Mutating a nanobody against a fungal peptidylprolyl isomerase

The target is a fungal peptidylprolyl isomerase, an enzyme that speeds the cis–trans interconversion of peptide bonds preceding proline. Its site combines a cluster of aromatic side chains, a proline-rich loop and several charged residues. The binder is a nanobody with three binding loops, CDR1, CDR2 and CDR3, numbered here sequentially along the chain. All structures and effects described are computed, and may not reflect real binding.

Target sequence: MAVTKKIIKQGNGSDKPKQGDNVAMEYTGWFYDESKPEGKVGRRFDSSVPRGKLFEVAIGTGKVIKGWDEGIVSTDGGMSLGEKASLIITPGFPPIIPANQPLIFDVELKKINNKSA

Starting nanobody: QVQLQQSGGGLVQAGGSLRLSCAASGRTSSINYIGWFRQAPGKEREFVGGILINVGVATYADSVRGRFTISRDDAKATVYLQMNSLKPEDTAVYYCATIDNVIRDPKEEDYGIWGQGTQVTVSS

A model of the two together, with the target as the first chain:
């Protein structure tokens, strides 16, 4: 598992989720290829945006793909409230995503438990 | 809200083919993935295959790879399961289902919207 994070918008720096915290995220995901603009291949394969509601999960608990648990909680000291970042995650997650298909996500951390950005 | 309406199915001899349809209605732009499951009598429901709608990438369970093909028709908001070289062990009720979020690494319980089911019976 490899996760690379690039910050798009700084968060508050002080409020970071711990394992088990409920987080609310906005996200969009694409297949990743470094030769493409921003590494994004074609259309998104998944997104919270069209559903009009934030994605909520107990982070760091294996309820999402492993690259998300790591990228949000641990990578580069973890995300902070209000942070927007791109996560490049290898490999994919069968059976839905082929194992050899790298992914890139734009993610924004909107809430940690009862705190909002 | 999204609804899934299934069609197709029926009785076929071993070696035959059938095509199942899963037509989506409602807020279809929110659908990222349609999965196919099947449940034989006395058995647990099992994953058959699925398709990432926006990218057109399909994946399959080992038991059906090479025989089943999943495709989409975006204009009709419909996903198809083409079943070729059918065997008696493919006899089951087939369901299509969708999930809100693919990144959950979903279990069967994470699929919130299910079609009504379509019986497929393969005689020897």
């Amino acid at each position: 598992m490899a996760v690379t994070k690039k910050i798009i918008k700084q968060g508050n720096g002080s409020d970071k989720p711990k394992q088990g915290d409920n987080v609310a995220m906005e996200y969009t995901g694409w297949f990743y290829d470094e030769s493409k603009p921003e590494g994004k291949v074609g259309r998104r394969f998944d997104s919270s945006v069209p559903r009009g509601k934030l994605f909520e999960v107990a982070i760091g608990t294996g309820k999402v793909i492993k690259g998300w648990d790591e990228g949000i909680v641990s990578t580069d000291g973890g995300m902070s409230l209000g942070e927007k970042a791109s996560l490049i995650i290898t490999p994919g997650f069968p059976p839905i995503i082929p194992a050899n298909q790298p992914l890139i996500f734009d993610v924004e951390l909107k809430k940690i438990n009862n705190k909002s950005a | 809200q999204v609804q899934l309406q299934q069609s197709g199915g029926g009785l076929v001899q071993a070696g035959g083919s059938l095509r199942l349809s899963c037509a989506a209605s409602g807020r279809t732009s929110s659908i990222n993935y349609i999965g196919w499951f099947r449940q034989a009598p006395g058995k647990e429901r099992e994953f058959v295959g699925g398709i990432l709608i926006n990218v057109g990438v399909a994946t399959y369970a080992d038991s059906v790879r090479g025989r089943f093909t999943i495709s989409r028709d975006d204009a009709k908001a419909t996903v198809y399961l083409q079943m070729n070289s059918l065997k008696p062990e493919d006899t089951a009720v087939y369901y299509c289902a969708t999930i809100d979020n693919v990144i959950r690494d979903p279990k069967e319980e994470d699929y919130g919207i299910w079609g009504q089911g379509t019986q497929v019976t393969v005689s020897s």

At the outset, CDR1 lies by the target's Asp46 and Arg51, CDR2 covers its Phe31, Phe45 and Ile96 to Pro98, and CDR3 reaches its Tyr27, Phe55 and Trp68. Each trial mutates the best design so far, called the template.

Trial 1 puts glutamine in place of Ser29 in CDR1, with arginine in place of Leu52 and alanine in place of Val57 in CDR2. This variant's predicted binding is far weaker than the template's. Ser29 only grazed the target, but Leu52 lay against its Phe31, Phe45, Ile96 and Ile97, and Val57 against its Phe31 and Pro98. The variant cannot be placed reliably. A charge on this greasy patch is a plausible cause, though no mutation is tested alone.

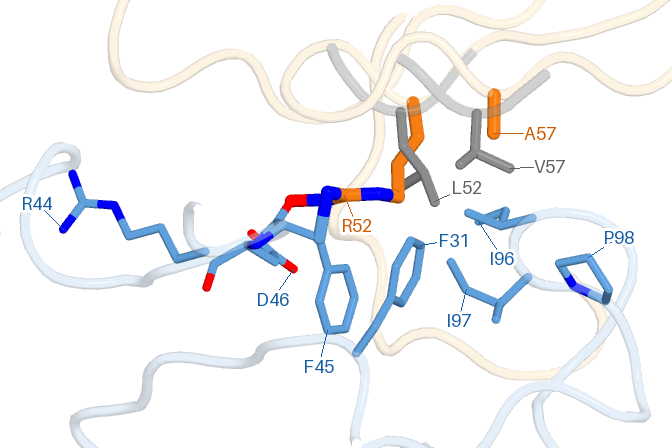
Arginine in place of Leu52 and alanine in place of Val57 near the target's Phe31, Phe45 and Ile96, with old side chains gray, new ones orange and target residues blue. In every panel, a dashed line is a polar contact in that particular model; the description keeps to bonds found in a majority of the models.

Trial 2 puts alanine in place of Asn32 in CDR1. According to the prediction, this makes the binder better at holding the target. Asparagine touched the target's Phe45 and hydrogen-bonded to its Asp46, whereas alanine simply rests against Asp46. The binder's Asn54 shifts its hydrogen bond from the target's Arg44 backbone to that of Phe45, so a smaller residue may let the neighbors settle better. Ala32 joins the template.

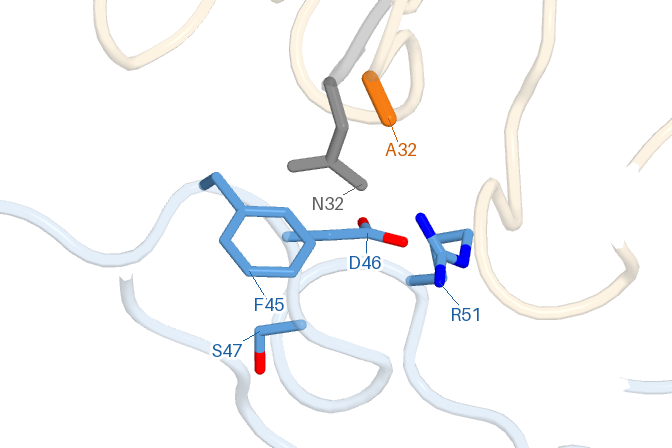
Alanine in place of Asn32, with the target's Phe45, Asp46 and Arg51.

Trial 3 puts tyrosine in place of Arg104 in CDR3. The mutation leaves predicted affinity about the same. Arginine lay on the target's Phe55 and hydrogen-bonded to its Glu56 backbone, while tyrosine leans on its Val64. New nonpolar contacts elsewhere in CDR3 may offset the lost bond. The template keeps arginine.

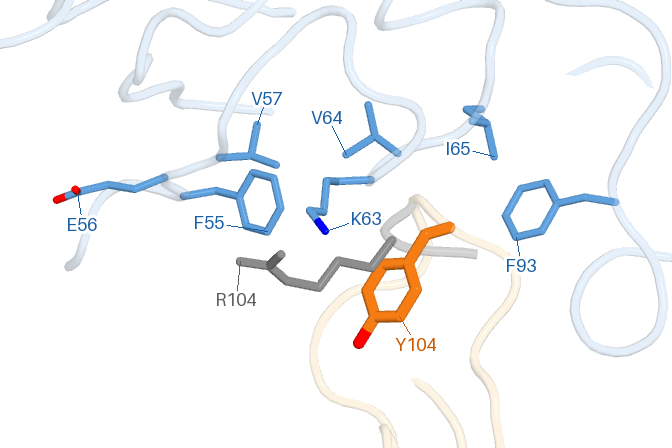
Tyrosine in place of Arg104, with the target's Phe55, Glu56 and Val64.

Trial 4 puts serine in place of Val55 in CDR2. Modelled binding is weaker than the template's. Valine touched the target's Phe31, Arg43 and Phe45, but serine reaches only Phe45, and the binder's Asn54 loses its bond to that residue's backbone. A small polar side chain seems a poor cover for these rings, and valine stays.

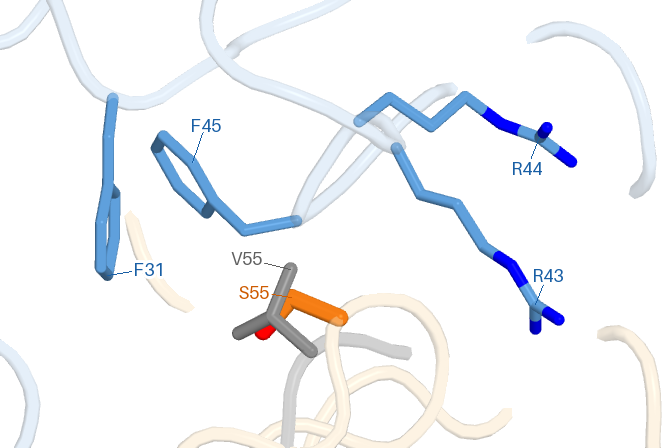
Serine in place of Val55, with the target's Phe31, Arg43 and Phe45.

Trial 5 changes CDR3, with glycine in place of Asp100, proline in place of Arg104 and phenylalanine in place of Asp105. The prediction has this binder worse at holding the target. The new residues keep contact with the target's Arg51, Phe55 and Phe93, respectively, but proline cannot donate arginine's hydrogen bond to the Glu56 backbone. The binder's Asn54 and Ile103 also lose contacts, perhaps because the loop is reshaped. The set is dropped.

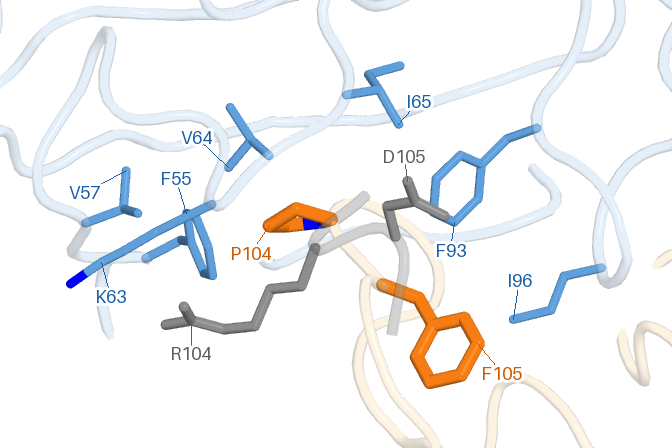
Proline in place of Arg104 and phenylalanine in place of Asp105, with the target's Phe55, Val64 and Phe93.

Trial 6 puts aspartate in place of Ser30 in CDR1 and glutamine in place of Asp100 in CDR3. The pair boosts predicted affinity. Serine lay against the target's Arg51 and bonded to it through the backbone, whereas aspartate hardly reaches it. Glutamine keeps position 100's backbone hydrogen bond to Arg51 and adds packing against it. That packing, or moving a negative charge along this basic edge, might explain the gain. Both mutations enter the template.

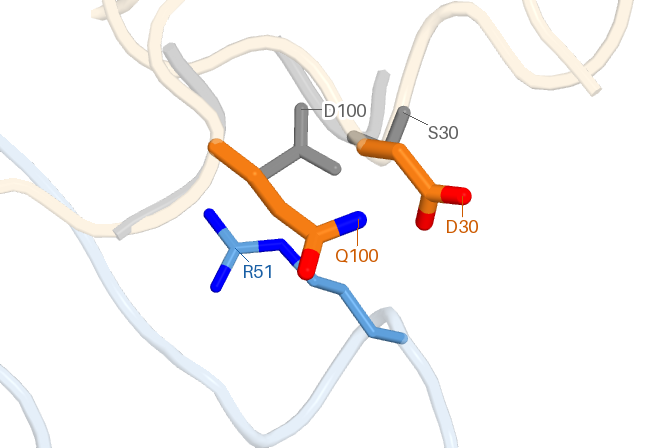
Glutamine in place of Asp100 and aspartate in place of Ser30, with the target's Arg51.

Trial 7 puts tyrosine in place of Leu52 in CDR2. Computed binding falls far below the template's. Tyrosine retains the target's Phe31, Phe45 and Ile96 and adds a hydrogen bond to the Ile96 backbone, but gives up Ile97, while CDR3 contacts rearrange. These changes hardly account for so large a drop, though the ring may fit less well than a branched chain. Leucine stays.

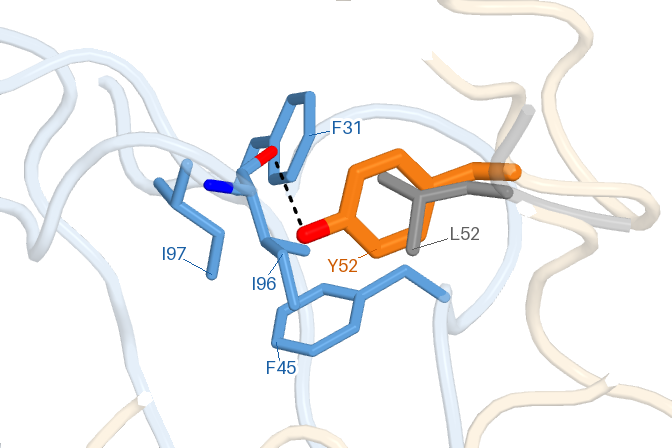
Tyrosine in place of Leu52, with the target's Phe31, Phe45, Ile96 and Ile97.

Trial 8 puts proline in place of Leu52 in CDR2 and leucine in place of Ile103 in CDR3. The binder is predicted to be much worse at holding the target. Proline keeps none of Leu52's contacts steadily, and the binder's Asn54 and Asn101 lose hydrogen bonds. Leu103 still sits among the target's Tyr27, Phe55 and Trp68, trading Val64 for Phe105. Proline looks the likelier cause, but the mutations are not separated, and neither is kept.

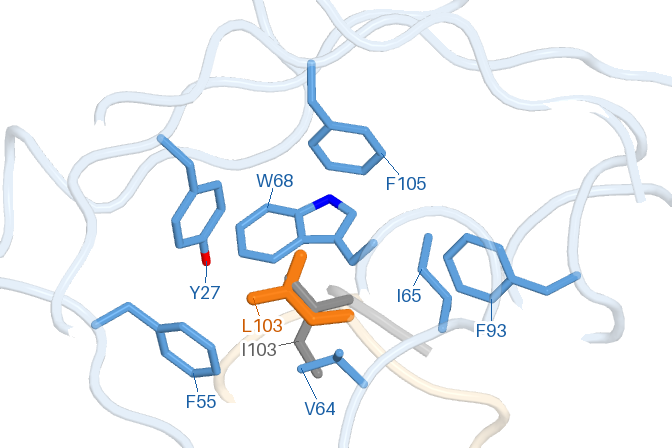
Leucine in place of Ile103, with the target's Tyr27, Phe55, Trp68 and Phe105.

Trial 9 restores serine in place of Asp30 in CDR1, with tyrosine in place of Arg104 and methionine in place of Asp105 in CDR3. Together they compromise predicted affinity. Serine regains the target's Arg51, and tyrosine moves to its Phe55 from the Lys63 to Ile65 stretch where arginine lay. Methionine takes over that stretch, which aspartate only brushed. The contacts offer no clear explanation, and the template stands.

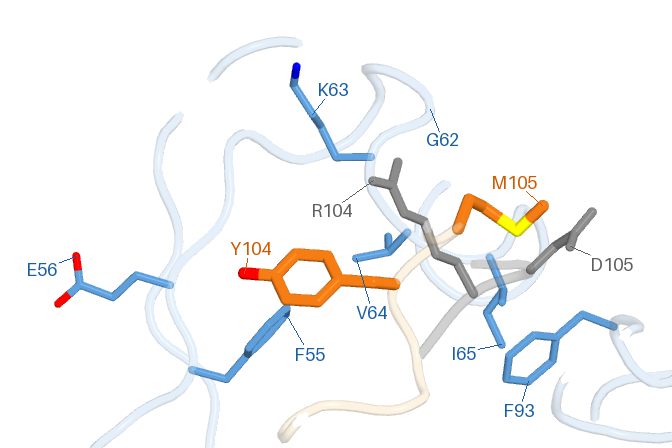
Tyrosine in place of Arg104 and methionine in place of Asp105, with the target's Phe55, Lys63, Val64 and Ile65.

Trial 10 changes CDR3, with valine in place of Ile103, proline in place of Asp105 and glycine in place of Pro106. Predicted binding is stronger than the template's. Valine keeps the aromatic pocket and the backbone bond to the target's Ile65, exchanging Val64 for Phe105. Proline settles against the target's Lys63, Val64 and Phe93, while glycine largely releases its Pro95 and Ile96. Shifting the rigid proline may suit the loop's path here. All three are carried forward.

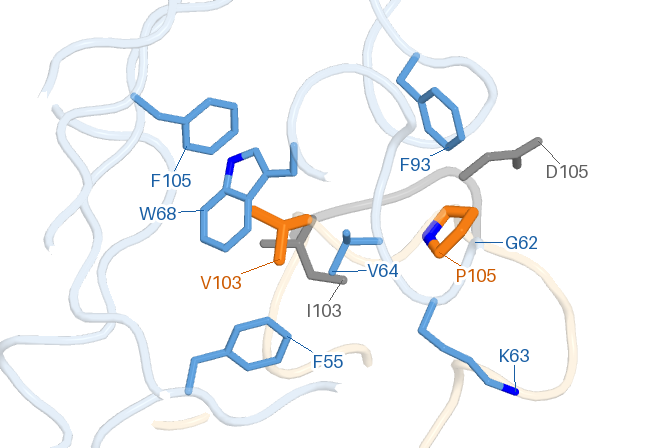
Valine in place of Ile103 and proline in place of Asp105, with the target's Phe55, Lys63, Val64, Trp68 and Phe93.

Trial 11 puts leucine in place of Ser29 in CDR1 and alanine in place of Val102 in CDR3. By the prediction, the binder becomes better at holding the target. Where serine skimmed the target's Arg51, leucine packs against it and adds a backbone hydrogen bond. Alanine loses the target's Ile96 but keeps Phe45 and Asp46, including the backbone bond to Asp46. The binder's Asp30 also gains a salt bridge to the target's Lys53. A better-seated CDR1 may contribute, and the template takes both mutations.

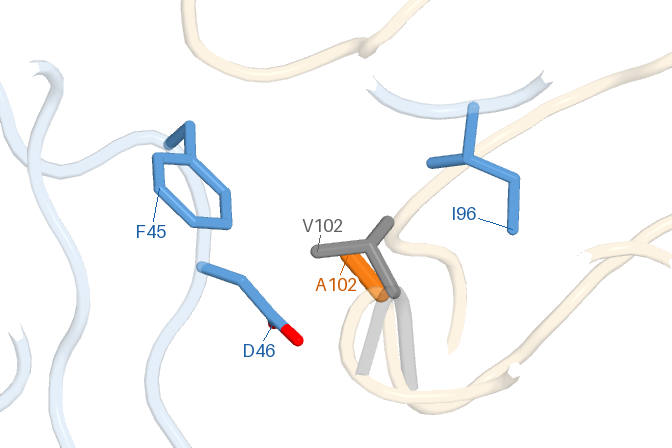
Alanine in place of Val102, with the target's Phe45, Asp46 and Ile96.

Trial 12 puts histidine in place of Asn101 and threonine in place of Pro105, both in CDR3. The pair spares predicted affinity without improving it. Histidine preserves asparagine's contacts with the target's Tyr27 and Phe55 and adds a hydrogen bond to its Arg51. Threonine keeps the target's Val64 but trades Lys63 for Phe93, and the binder's Val103 loses Tyr27. Gains and losses may cancel, and the template is unchanged.

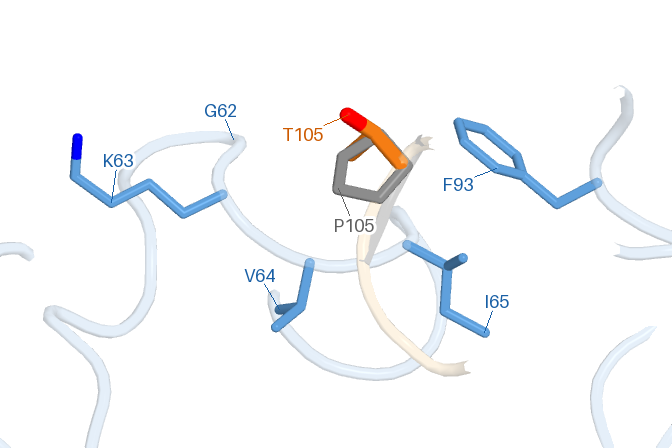
Threonine in place of Pro105, with the target's Lys63, Val64 and Phe93.

Trial 13 puts aspartate in place of Thr59 in CDR2 and glutamate in place of Ala102 in CDR3. Expected binding is far weaker than the template's, and no dependable arrangement emerges. Threonine hydrogen-bonded to the target's Pro95 backbone, which a charged aspartate cannot do in the same way. Glutamate would crowd alanine's spot by the target's Phe45 and like-charged Asp46. Either could be responsible, and both are discarded.

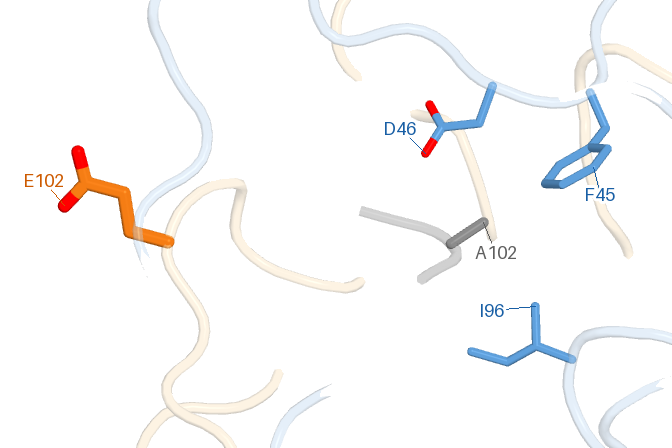
Glutamate in place of Ala102, laid onto the earlier design's pose, with the target's Phe45, Asp46 and Ile96.

Trial 14 returns isoleucine in place of Val103 in CDR3. The prediction finds the binder no better or worse at holding the target. Isoleucine keeps all of valine's contacts and adds the target's Val64. The pocket apparently accepts either, suggesting that the earlier gain owed more to positions 105 and 106. Valine stays.

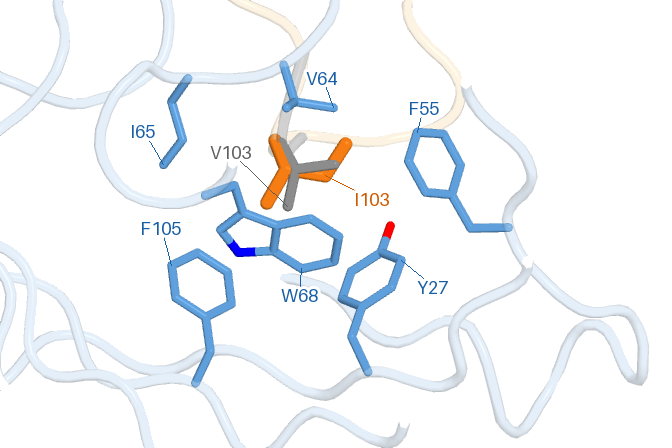
Isoleucine in place of Val103, with the target's Tyr27, Phe55, Val64, Trp68 and Phe105.

Trial 15 puts threonine in place of Val57 in CDR2 and leucine in place of Gly106 in CDR3. The pair severely compromises predicted affinity, leaving the binder's position uncertain. Valine lay against the target's Phe31 and Pro98, and glycine just brushed its Pro95 and Ile96. A hydroxyl on that nonpolar surface or added bulk after the binder's Pro105 could be the cause. Neither mutation is kept.

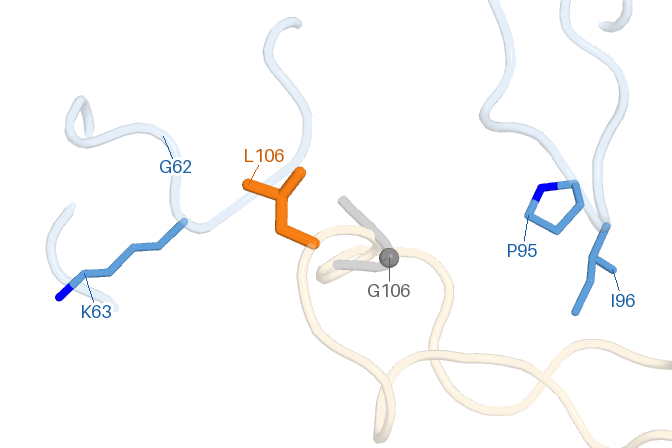
Leucine in place of Gly106, with the target's Lys63, Pro95 and Ile96.

The best design comes from trial 11, with a confidently modelled interface and far stronger predicted binding than the start. It carries Leu29, Asp30, Ala32, Gln100, Ala102, Val103, Pro105 and Gly106.

Its sequence: QVQLQQSGGGLVQAGGSLRLSCAASGRTLDIAYIGWFRQAPGKEREFVGGILINVGVATYADSVRGRFTISRDDAKATVYLQMNSLKPEDTAVYYCATIQNAVRPGKEEDYGIWGQGTQVTVSS

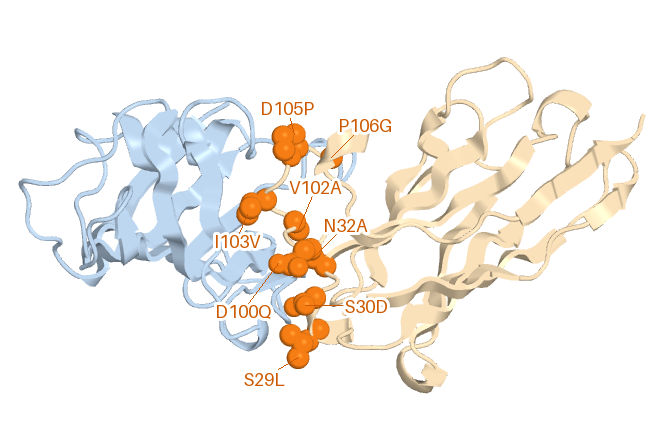
The whole final complex, with the target pale blue, the binder pale orange and side chains that differ from the start as orange spheres.

Against this target, the predictions favor two nonpolar anchors. One is valine or isoleucine at binder position 103, seated among the target's Tyr27, Phe55, Trp68 and Phe105 and bonded backbone to backbone with Ile65. The other is the binder's Leu52, Val55 and Val57, spread over the target's Phe31, Phe45 and proline-rich loop, with Thr59 bonding alongside. Near the target's Asp46, they favor small residues at binder positions 32 and 102. Along its Arg51 and Lys53, they favor Leu29, Asp30 and Gln100, and farther along CDR3, Pro105 with Gly106, although these were all gained in combinations. Binder position 104 tolerates tyrosine as well as arginine.

The predictions most clearly disfavor tyrosine at binder position 52 and serine at 55. With less certainty, since other mutations came along, they also argue against arginine or proline at 52, alanine or threonine at 57, acids at 59 or 102, and leucine at 106.